Interviewer: The target is the B30.2/SPRY domain of RING finger and SPRY domain-containing protein 1 from Macaca fascicularis.

Target sequence: LFLKEGRQLTYEKVNLSSIRAMLNSNDVSEYLKISPHGLEARCDASSFESVRCTFCVDAGVWYYEVTVVTSGVMQIGWATRDSKFLNHEGYGIGDDEYSCAYDGCRQLIWYNARSKPHIHPCWKEGDTVGFLLDLNEKQMIFFLNGNQLPPEKQVFSSTISGFFAAASFMSYQQCEFNFGAKPF

Starting minibinder: QRVVWILNDLVEIINFTDADGRKVRVRVYQKGDRVLLIIEEGDRTFSVEAPAAQRDEVILDRVERILAQ

Backbone model:
Amino acid sequence: LFLKEGRQLTYEKVNLSSIRAMLNSNDVSEYLKISPHGLEARCDASSFESVRCTFCVDAGVWYYEVTVVTSGVMQIGWATRDSKFLNHEGYGIGDDEYSCAYDGCRQLIWYNARSKPHIHPCWKEGDTVGFLLDLNEKQMIFFLNGNQLPPEKQVFSSTISGFFAAASFMSYQQCEFNFGAKPF
Amino acid sequence: QRVVWILNDLVEIINFTDADGRKVRVRVYQKGDRVLLIIEEGDRTFSVEAPAAQRDEVILDRVERILAQ
Repeated sequence: LFLKEGRQLTYEKVNLSSIRAMLNSNDVSEYLKISPHGLEARCDASSFESVRCTFCVDAGVWYYEVTVVTSGVMQIGWATRDSKFLNHEGYGIGDDEYSCAYDGCRQLIWYNARSKPHIHPCWKEGDTVGFLLDLNEKQMIFFLNGNQLPPEKQVFSSTISGFFAAASFMSYQQCEFNFGAKPF
Repeated sequence: QRVVWILNDLVEIINFTDADGRKVRVRVYQKGDRVLLIIEEGDRTFSVEAPAAQRDEVILDRVERILAQ
């Protein structure tokens, strides 16, 4: 790796077979169920359960997709490390100044516990939702089956750290994440 | 013009340690002939895009600059 070794540096390459882009079972609220592969989550509790993925990004343009498994209320998008999971208080992703989320059931974009309507139809089982984070232009773009909404920018006024893919689930809701293991 | 990065584009993680025990982690994402380097030292994060052919040179340059601070 080093074409030139400084006598002051040593290095170690990490085995990637143990590190994958997936939902982080160590960064999740108490009652969310995460599949063994780490790409699917389901809430069976009455509280509003949340999770971040394993990777934080702070530069560049990033994209992931979610398949809607159940068409009820989920808030899916991006959150920094400072976003809090207040699952018994009904606060999840999009409910603080450190996160922004797409809600395809109620047709809302959430930021700082405030919502605004979006023009997409209500999502249905099997729909593909896309999530683009543009850290160069400081914007987030949400897609339903390839159709984009206007960009969202408000979350960048309050954040100085990187973002994780993140989601919150109402009772009995379930979705599957695609961080690139499947073609988009 | 802009590369859209995918979390599964991660191809390598390299942990560096200097003689004083300071640590720098580099996550390398690659798409085609481009790389994105996410470089972490303590609570600081830096990033740079580069041609893949220059990857190792850029990694070393940036790690050494961070550790020189």

All structures and binding outcomes here are computed predictions, not laboratory measurements.

The first trial puts glutamate in place of the binder's Val4. Would you keep it or drop it?

Designer: Drop it; predicted binding suffers. This loop valine rests against the target's Val61 and Trp62, and with glutamate the binder has no reliable placement. Either the charge or the altered shape may suit that hydrophobic patch poorly.

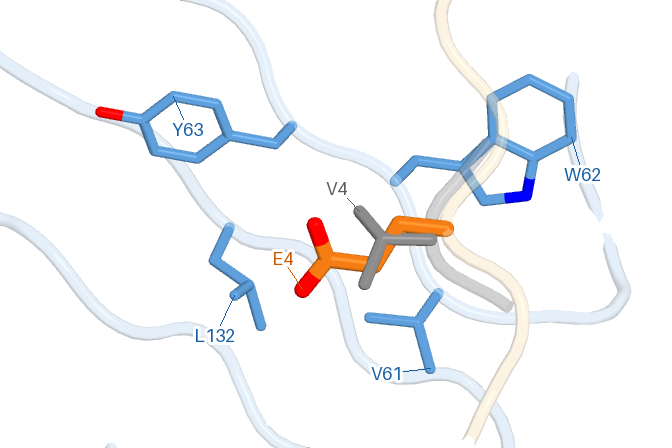
Glutamate (orange) in place of binder Val4 (gray), with target Val61, Trp62, Tyr63 and Leu132 in blue. Each close-up shows one of several predicted models, with close polar atoms joined by dashes; only those that persist from model to model count as bonds in the text.

Interviewer: If the binder carried histidine in place of Asn15, would binding get stronger?

Designer: No, it is predicted to stay about the same. This first-strand position keeps its backbone hydrogen bond to target Glu12. Histidine adds contact with target Val14, while binder Ala19 loses its backbone bond to target Gln8.

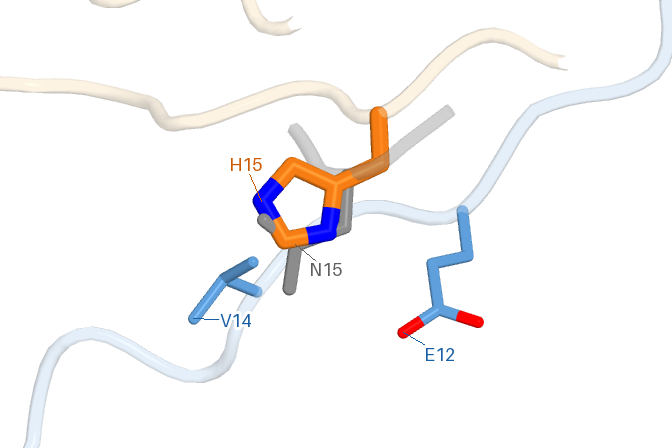
Histidine in place of binder Asn15, with target Glu12 and Val14.

Interviewer: Is lysine in place of binder Val4 likely to reinforce the interaction?

Designer: No, it is expected to undermine it. Valine's contacts with target Val61 and Trp62 give way to an uncertain pose. Neither charged side chain seems able to replace its compact, nonpolar shape.

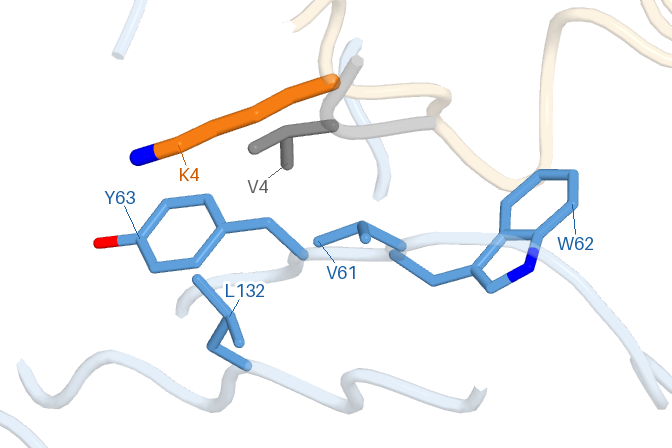
Lysine in place of binder Val4, with target Val61, Trp62 and Tyr63.

Interviewer: Would isoleucine in place of binder Val4 be preferred over the parent sequence?

Designer: No, neither is predicted to bind better. Isoleucine touches target Val61 but loses Trp62, and binder Leu67 gains contact with target Arg7. Like valine, it is nonpolar and branches at the beta carbon, which may be why it is tolerated.

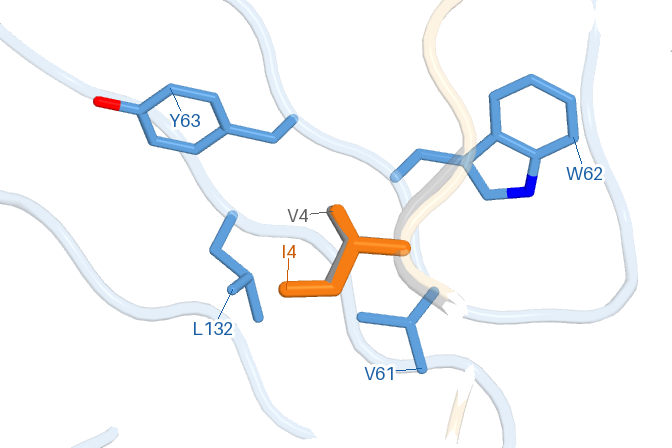
Isoleucine in place of binder Val4, with target Val61, Trp62 and Tyr63.

Interviewer: Does asparagine in place of binder Arg2 favour or disfavour binding?

Designer: Neither, in the prediction. This loop position trades a salt bridge with target Asp134 for contact with target Val61, suggesting the bridge is dispensable.

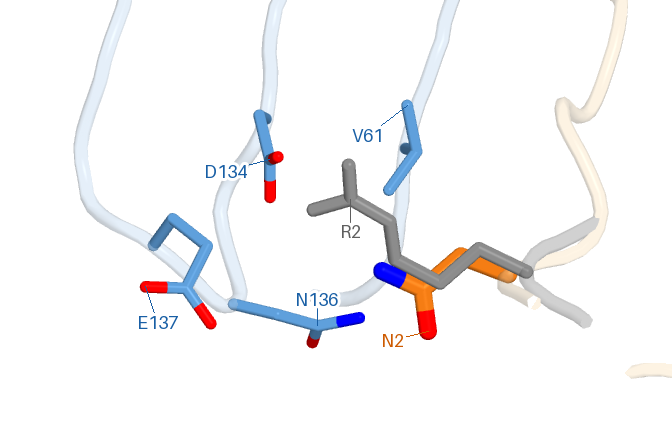
Asparagine in place of binder Arg2, with target Val61 and Asp134.

Interviewer: How does serine in place of binder Ile6 compare with the parent sequence?

Designer: It is predicted to outperform it by a wide margin, and becomes the new parent sequence. Isoleucine lies against target Tyr63 and Phe184, while serine keeps only Phe184. However, binder Leu7 gains a backbone hydrogen bond to target Phe179, and binder Ile38 meets target Ala59. The smaller side chain may let the loop settle closer.

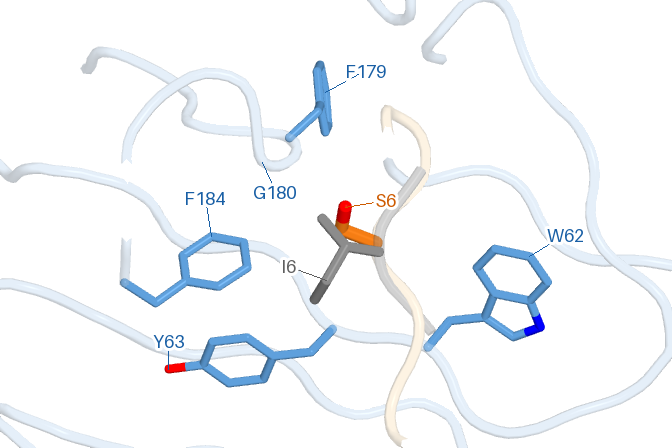
Serine in place of binder Ile6, with target Tyr63, Phe179 and Phe184.

Interviewer: On this new background, would you keep or drop isoleucine in place of binder Val4?

Designer: Either way; predicted binding doesn't shift, so valine stays. Valine now touches target Val61, Trp62 and Tyr63, whereas isoleucine reaches only Val61, and binder Ile38 leaves target Ala59. Those losses apparently cost little.

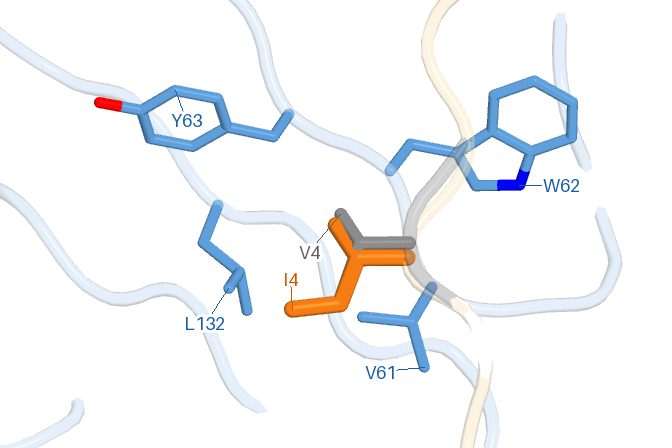
Isoleucine in place of binder Val4, with target Val61, Trp62 and Tyr63.

Interviewer: With valine in place of Leu7, would the binder hold more strongly?

Designer: No, modelled binding weakens instead. Both loop residues contact target Ala21, Phe55, Trp62 and Phe179, but valine loses the backbone bond to Phe179. Its beta branch may disturb the backbone's position, and a new contact between binder Asn8 and target Ala181 doesn't compensate.

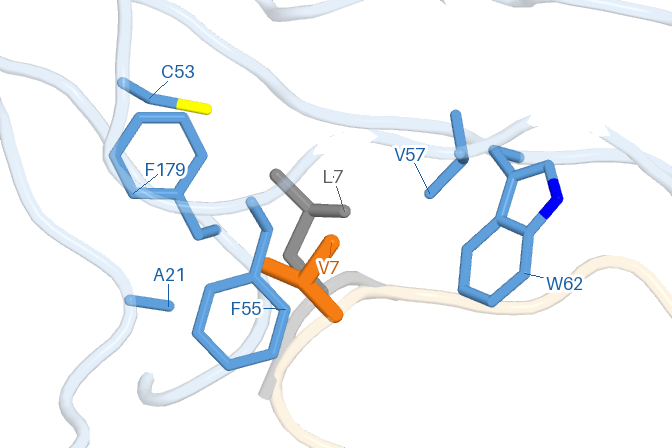
Valine in place of binder Leu7, with target Ala21, Phe55, Trp62 and Phe179.

Interviewer: Is the interaction likely to be reinforced by proline in place of binder Ser6?

Designer: No, it is predicted to be severely undermined. Serine sits against target Phe184, but with proline no dependable pose emerges. Proline restricts the backbone and lacks an amide hydrogen, so it probably disrupts the loop's bound shape.

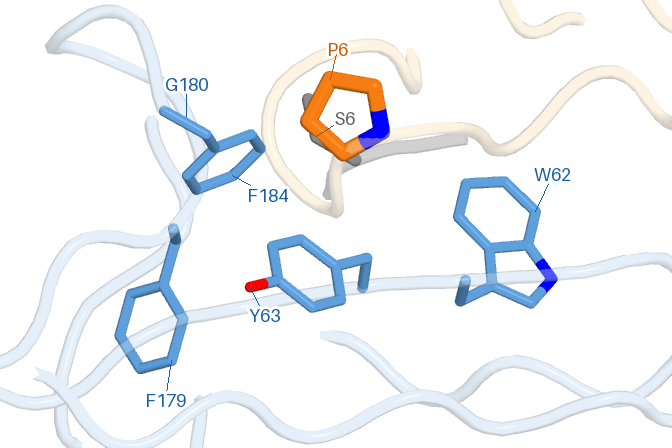
Proline in place of binder Ser6, with target Tyr63, Phe179 and Phe184.

Interviewer: Would you prefer glycine in place of binder Leu60 over the parent sequence?

Designer: No, computed binding is similar. This helix leucine only grazes target Leu3 and Leu9, and glycine just brushes target Phe2. Binder Phe16 also loses contact with target Leu9. The leucine seems to contribute little.

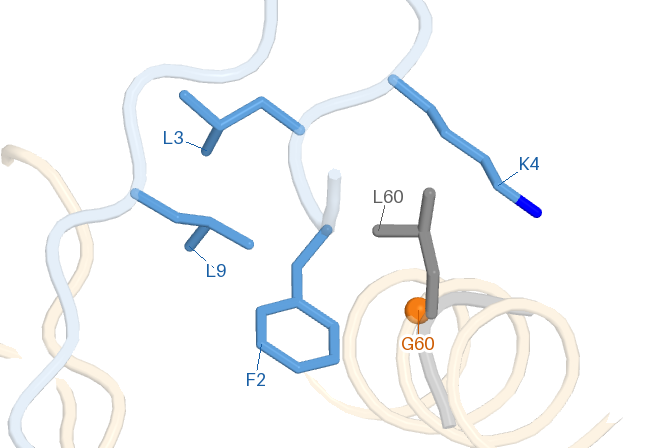
Glycine in place of binder Leu60, with target Phe2, Leu3 and Leu9.

Interviewer: Does glutamine in place of binder Glu12 favour or disfavour binding?

Designer: It is predicted to do neither. This strand position loses its salt bridge to target Lys13 but still lies against it, so the charge appears optional. Binder Asn8 gains target Ala181, while binder Ile38 loses target Ala59.

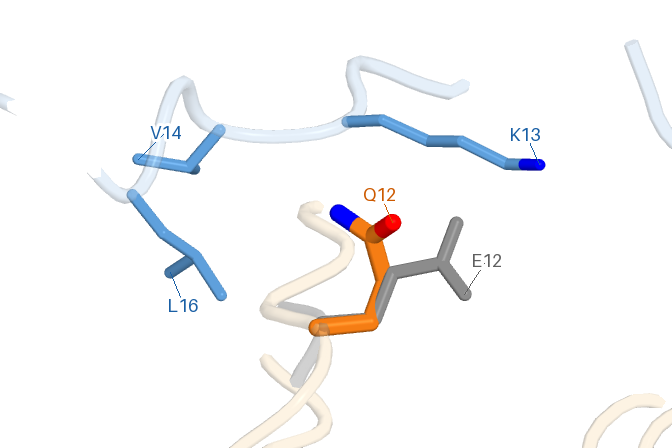
Glutamine in place of binder Glu12, with target Lys13, Val14 and Leu16.

Interviewer: How does leucine in place of binder Val4 fare against the parent sequence?

Designer: It is expected to underperform it badly. Valine's fit against target Val61, Trp62 and Tyr63 gives way to no trustworthy pose. Hydrophobicity alone seems insufficient: among the residues tried here, only the beta-branched ones are tolerated.

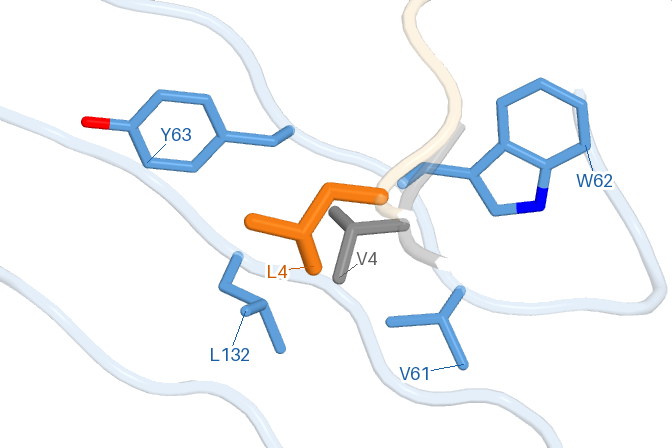
Leucine in place of binder Val4, with target Val61, Trp62 and Tyr63.

Interviewer: Would you keep or drop glutamate in place of binder Ile13?

Designer: Keep it; predicted binding improves, and the mutation joins Ser6 in the parent sequence. Glutamate retains the backbone bond to target Val14 and contact with target Leu16, but no longer packs against Val14. Binder Val11 gains backbone bonds to target Leu16 and Ser17, and binder Asn8 reaches target Arg20. The longer strand pairing may outweigh losing binder Glu12's salt bridge to target Lys13 and binder Arg2's contact with target Val61.

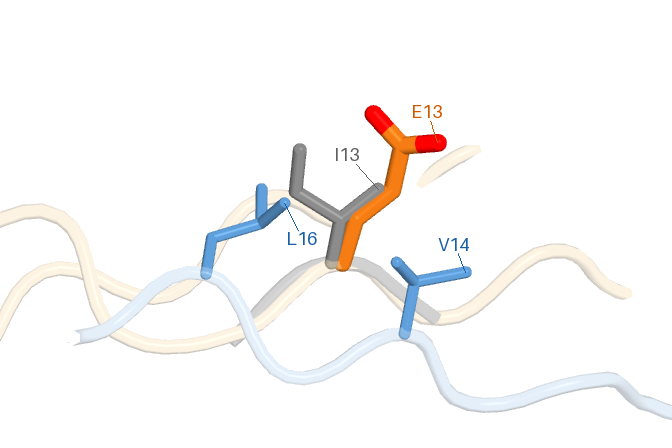
Glutamate in place of binder Ile13, with target Val14 and Leu16.

Interviewer: If the binder carried alanine in place of Arg55, would binding strengthen?

Designer: No, it is expected to stay about the same. Alanine removes a positive charge on the helix near target Lys13 and makes no lasting contact, while binder Glu12 stops touching that lysine. Any relief from repulsion may be small or offset.

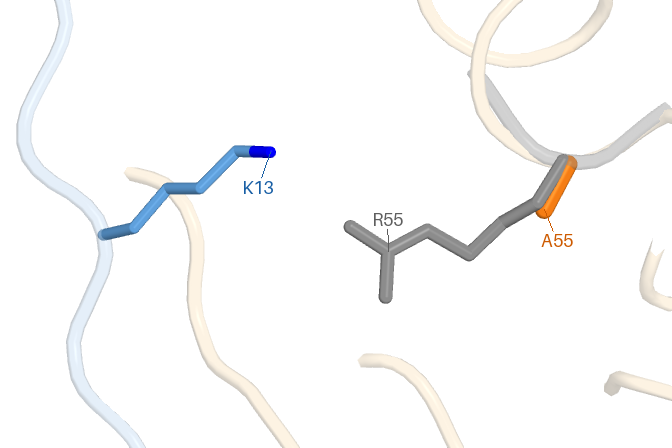
Alanine in place of binder Arg55, with target Lys13.

Interviewer: Is tryptophan in place of binder Glu64 likely to reinforce the interaction?

Designer: No, the modelled interaction is left much as it is. This helix mutation removes a negative charge near target Glu5 and lays a ring against target Arg7 and Leu9. Binder Leu67 loses a hydrogen bond to that arginine, so the changes may cancel.

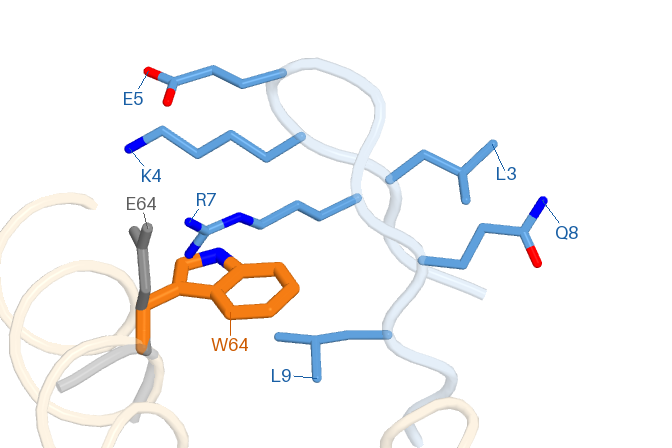
Tryptophan in place of binder Glu64, with target Glu5, Arg7 and Leu9.

Interviewer: Would tyrosine in place of binder Glu40 be preferred over the parent sequence?

Designer: Yes, it is predicted to bind better and is carried forward. On the third strand, glutamate sits near the similarly charged target Asp58, whereas tyrosine rests against it and forms a hydrogen bond. Replacing repulsion with a donor probably explains the gain, although binder Thr45 loses its own hold on Asp58 and binder Glu13 leaves target Leu16.

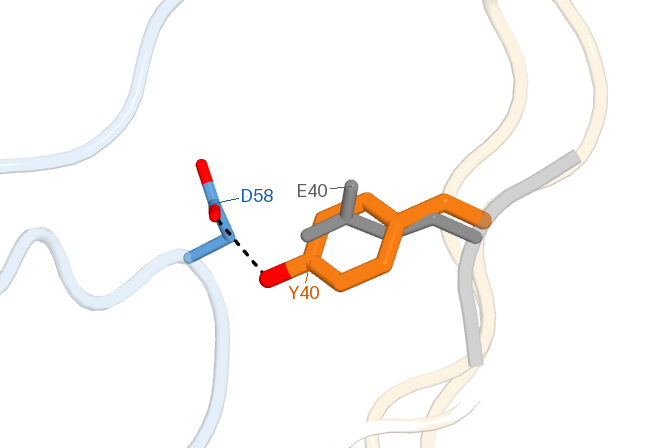
Tyrosine in place of binder Glu40, with target Asp58.

Interviewer: Does serine in place of binder Asn8 favour or disfavour binding?

Designer: It strongly disfavours predicted binding. This loop asparagine touches target Arg20, Phe179 and Gly180 and hydrogen-bonds to target Ala21's backbone. Serine keeps the backbone pairing with Phe179 and the Gly180 contact, but its side chain bonds to the backbone of target Phe179 and Ala181. Binder Leu7, Val11 and Ile38 also lose packing against target Ala21, Ser17 and Ala59, respectively. Serine is probably too short to bridge both target loops.

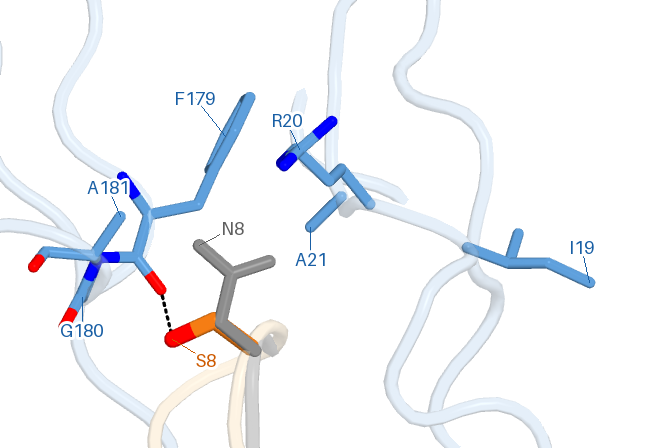
Serine in place of binder Asn8, with target Arg20, Ala21, Phe179, Gly180 and Ala181.

Interviewer: How does glutamine in place of binder Ser47 compare with the parent sequence?

Designer: It is predicted to underperform it, so serine stays. On the fourth strand, serine only skims target Ala59, while glutamine packs there and hydrogen-bonds to target Asn136. These contacts don't explain the decline.

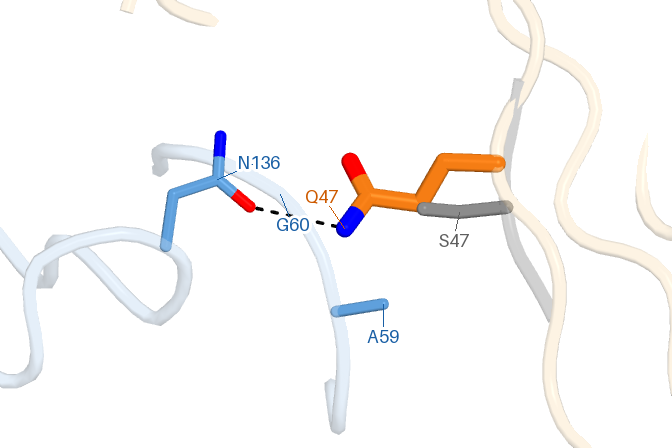
Glutamine in place of binder Ser47, with target Ala59, Gly60 and Asn136.

Interviewer: Which design comes out best overall?

Designer: The binder with serine in place of Ile6, glutamate in place of Ile13 and tyrosine in place of Glu40. Its interface is confidently modelled, and its predicted binding is far better than at the start.

Final sequence: QRVVWSLNDLVEEINFTDADGRKVRVRVYQKGDRVLLIIYEGDRTFSVEAPAAQRDEVILDRVERILAQ

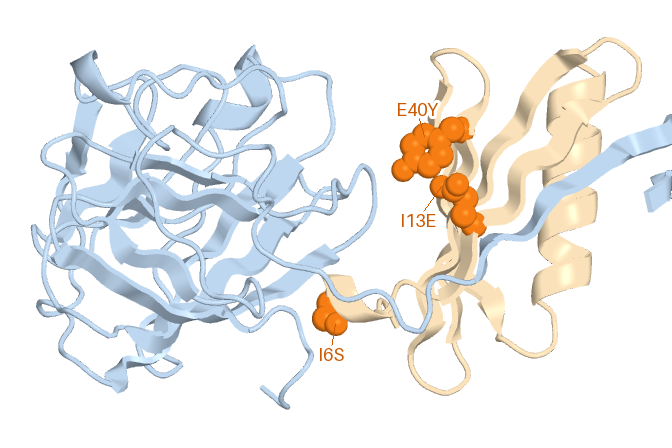
The final complex, with the target pale blue, the binder pale orange, and binder Ser6, Glu13 and Tyr40 as orange spheres.

Interviewer: What does this target want from a binder?

Designer: The predictions favour a closely fitted loop near the binder's N-terminus. Position 4 suits valine or isoleucine against target Val61, and binder Trp5 pairs with the backbone of target Val61 and Tyr63. Position 6 suits a small serine, which in the final model hydrogen-bonds to target Phe179's backbone. Leucine at 7 fits among the target's aromatic residues, and asparagine at 8 bridges target Ala21 and Phe179.

They also favour backbone pairing along binder residues 11 to 17, with glutamate at 13, and tyrosine at binder position 40 facing target Asp58.

In the binder, they argue against glutamate, lysine or leucine at 4, proline at 6, valine at 7, serine at 8, glutamate at 40 and glutamine at 47. The helix mutations tried, and removing the salt bridges at 2 or 12, make little predicted difference.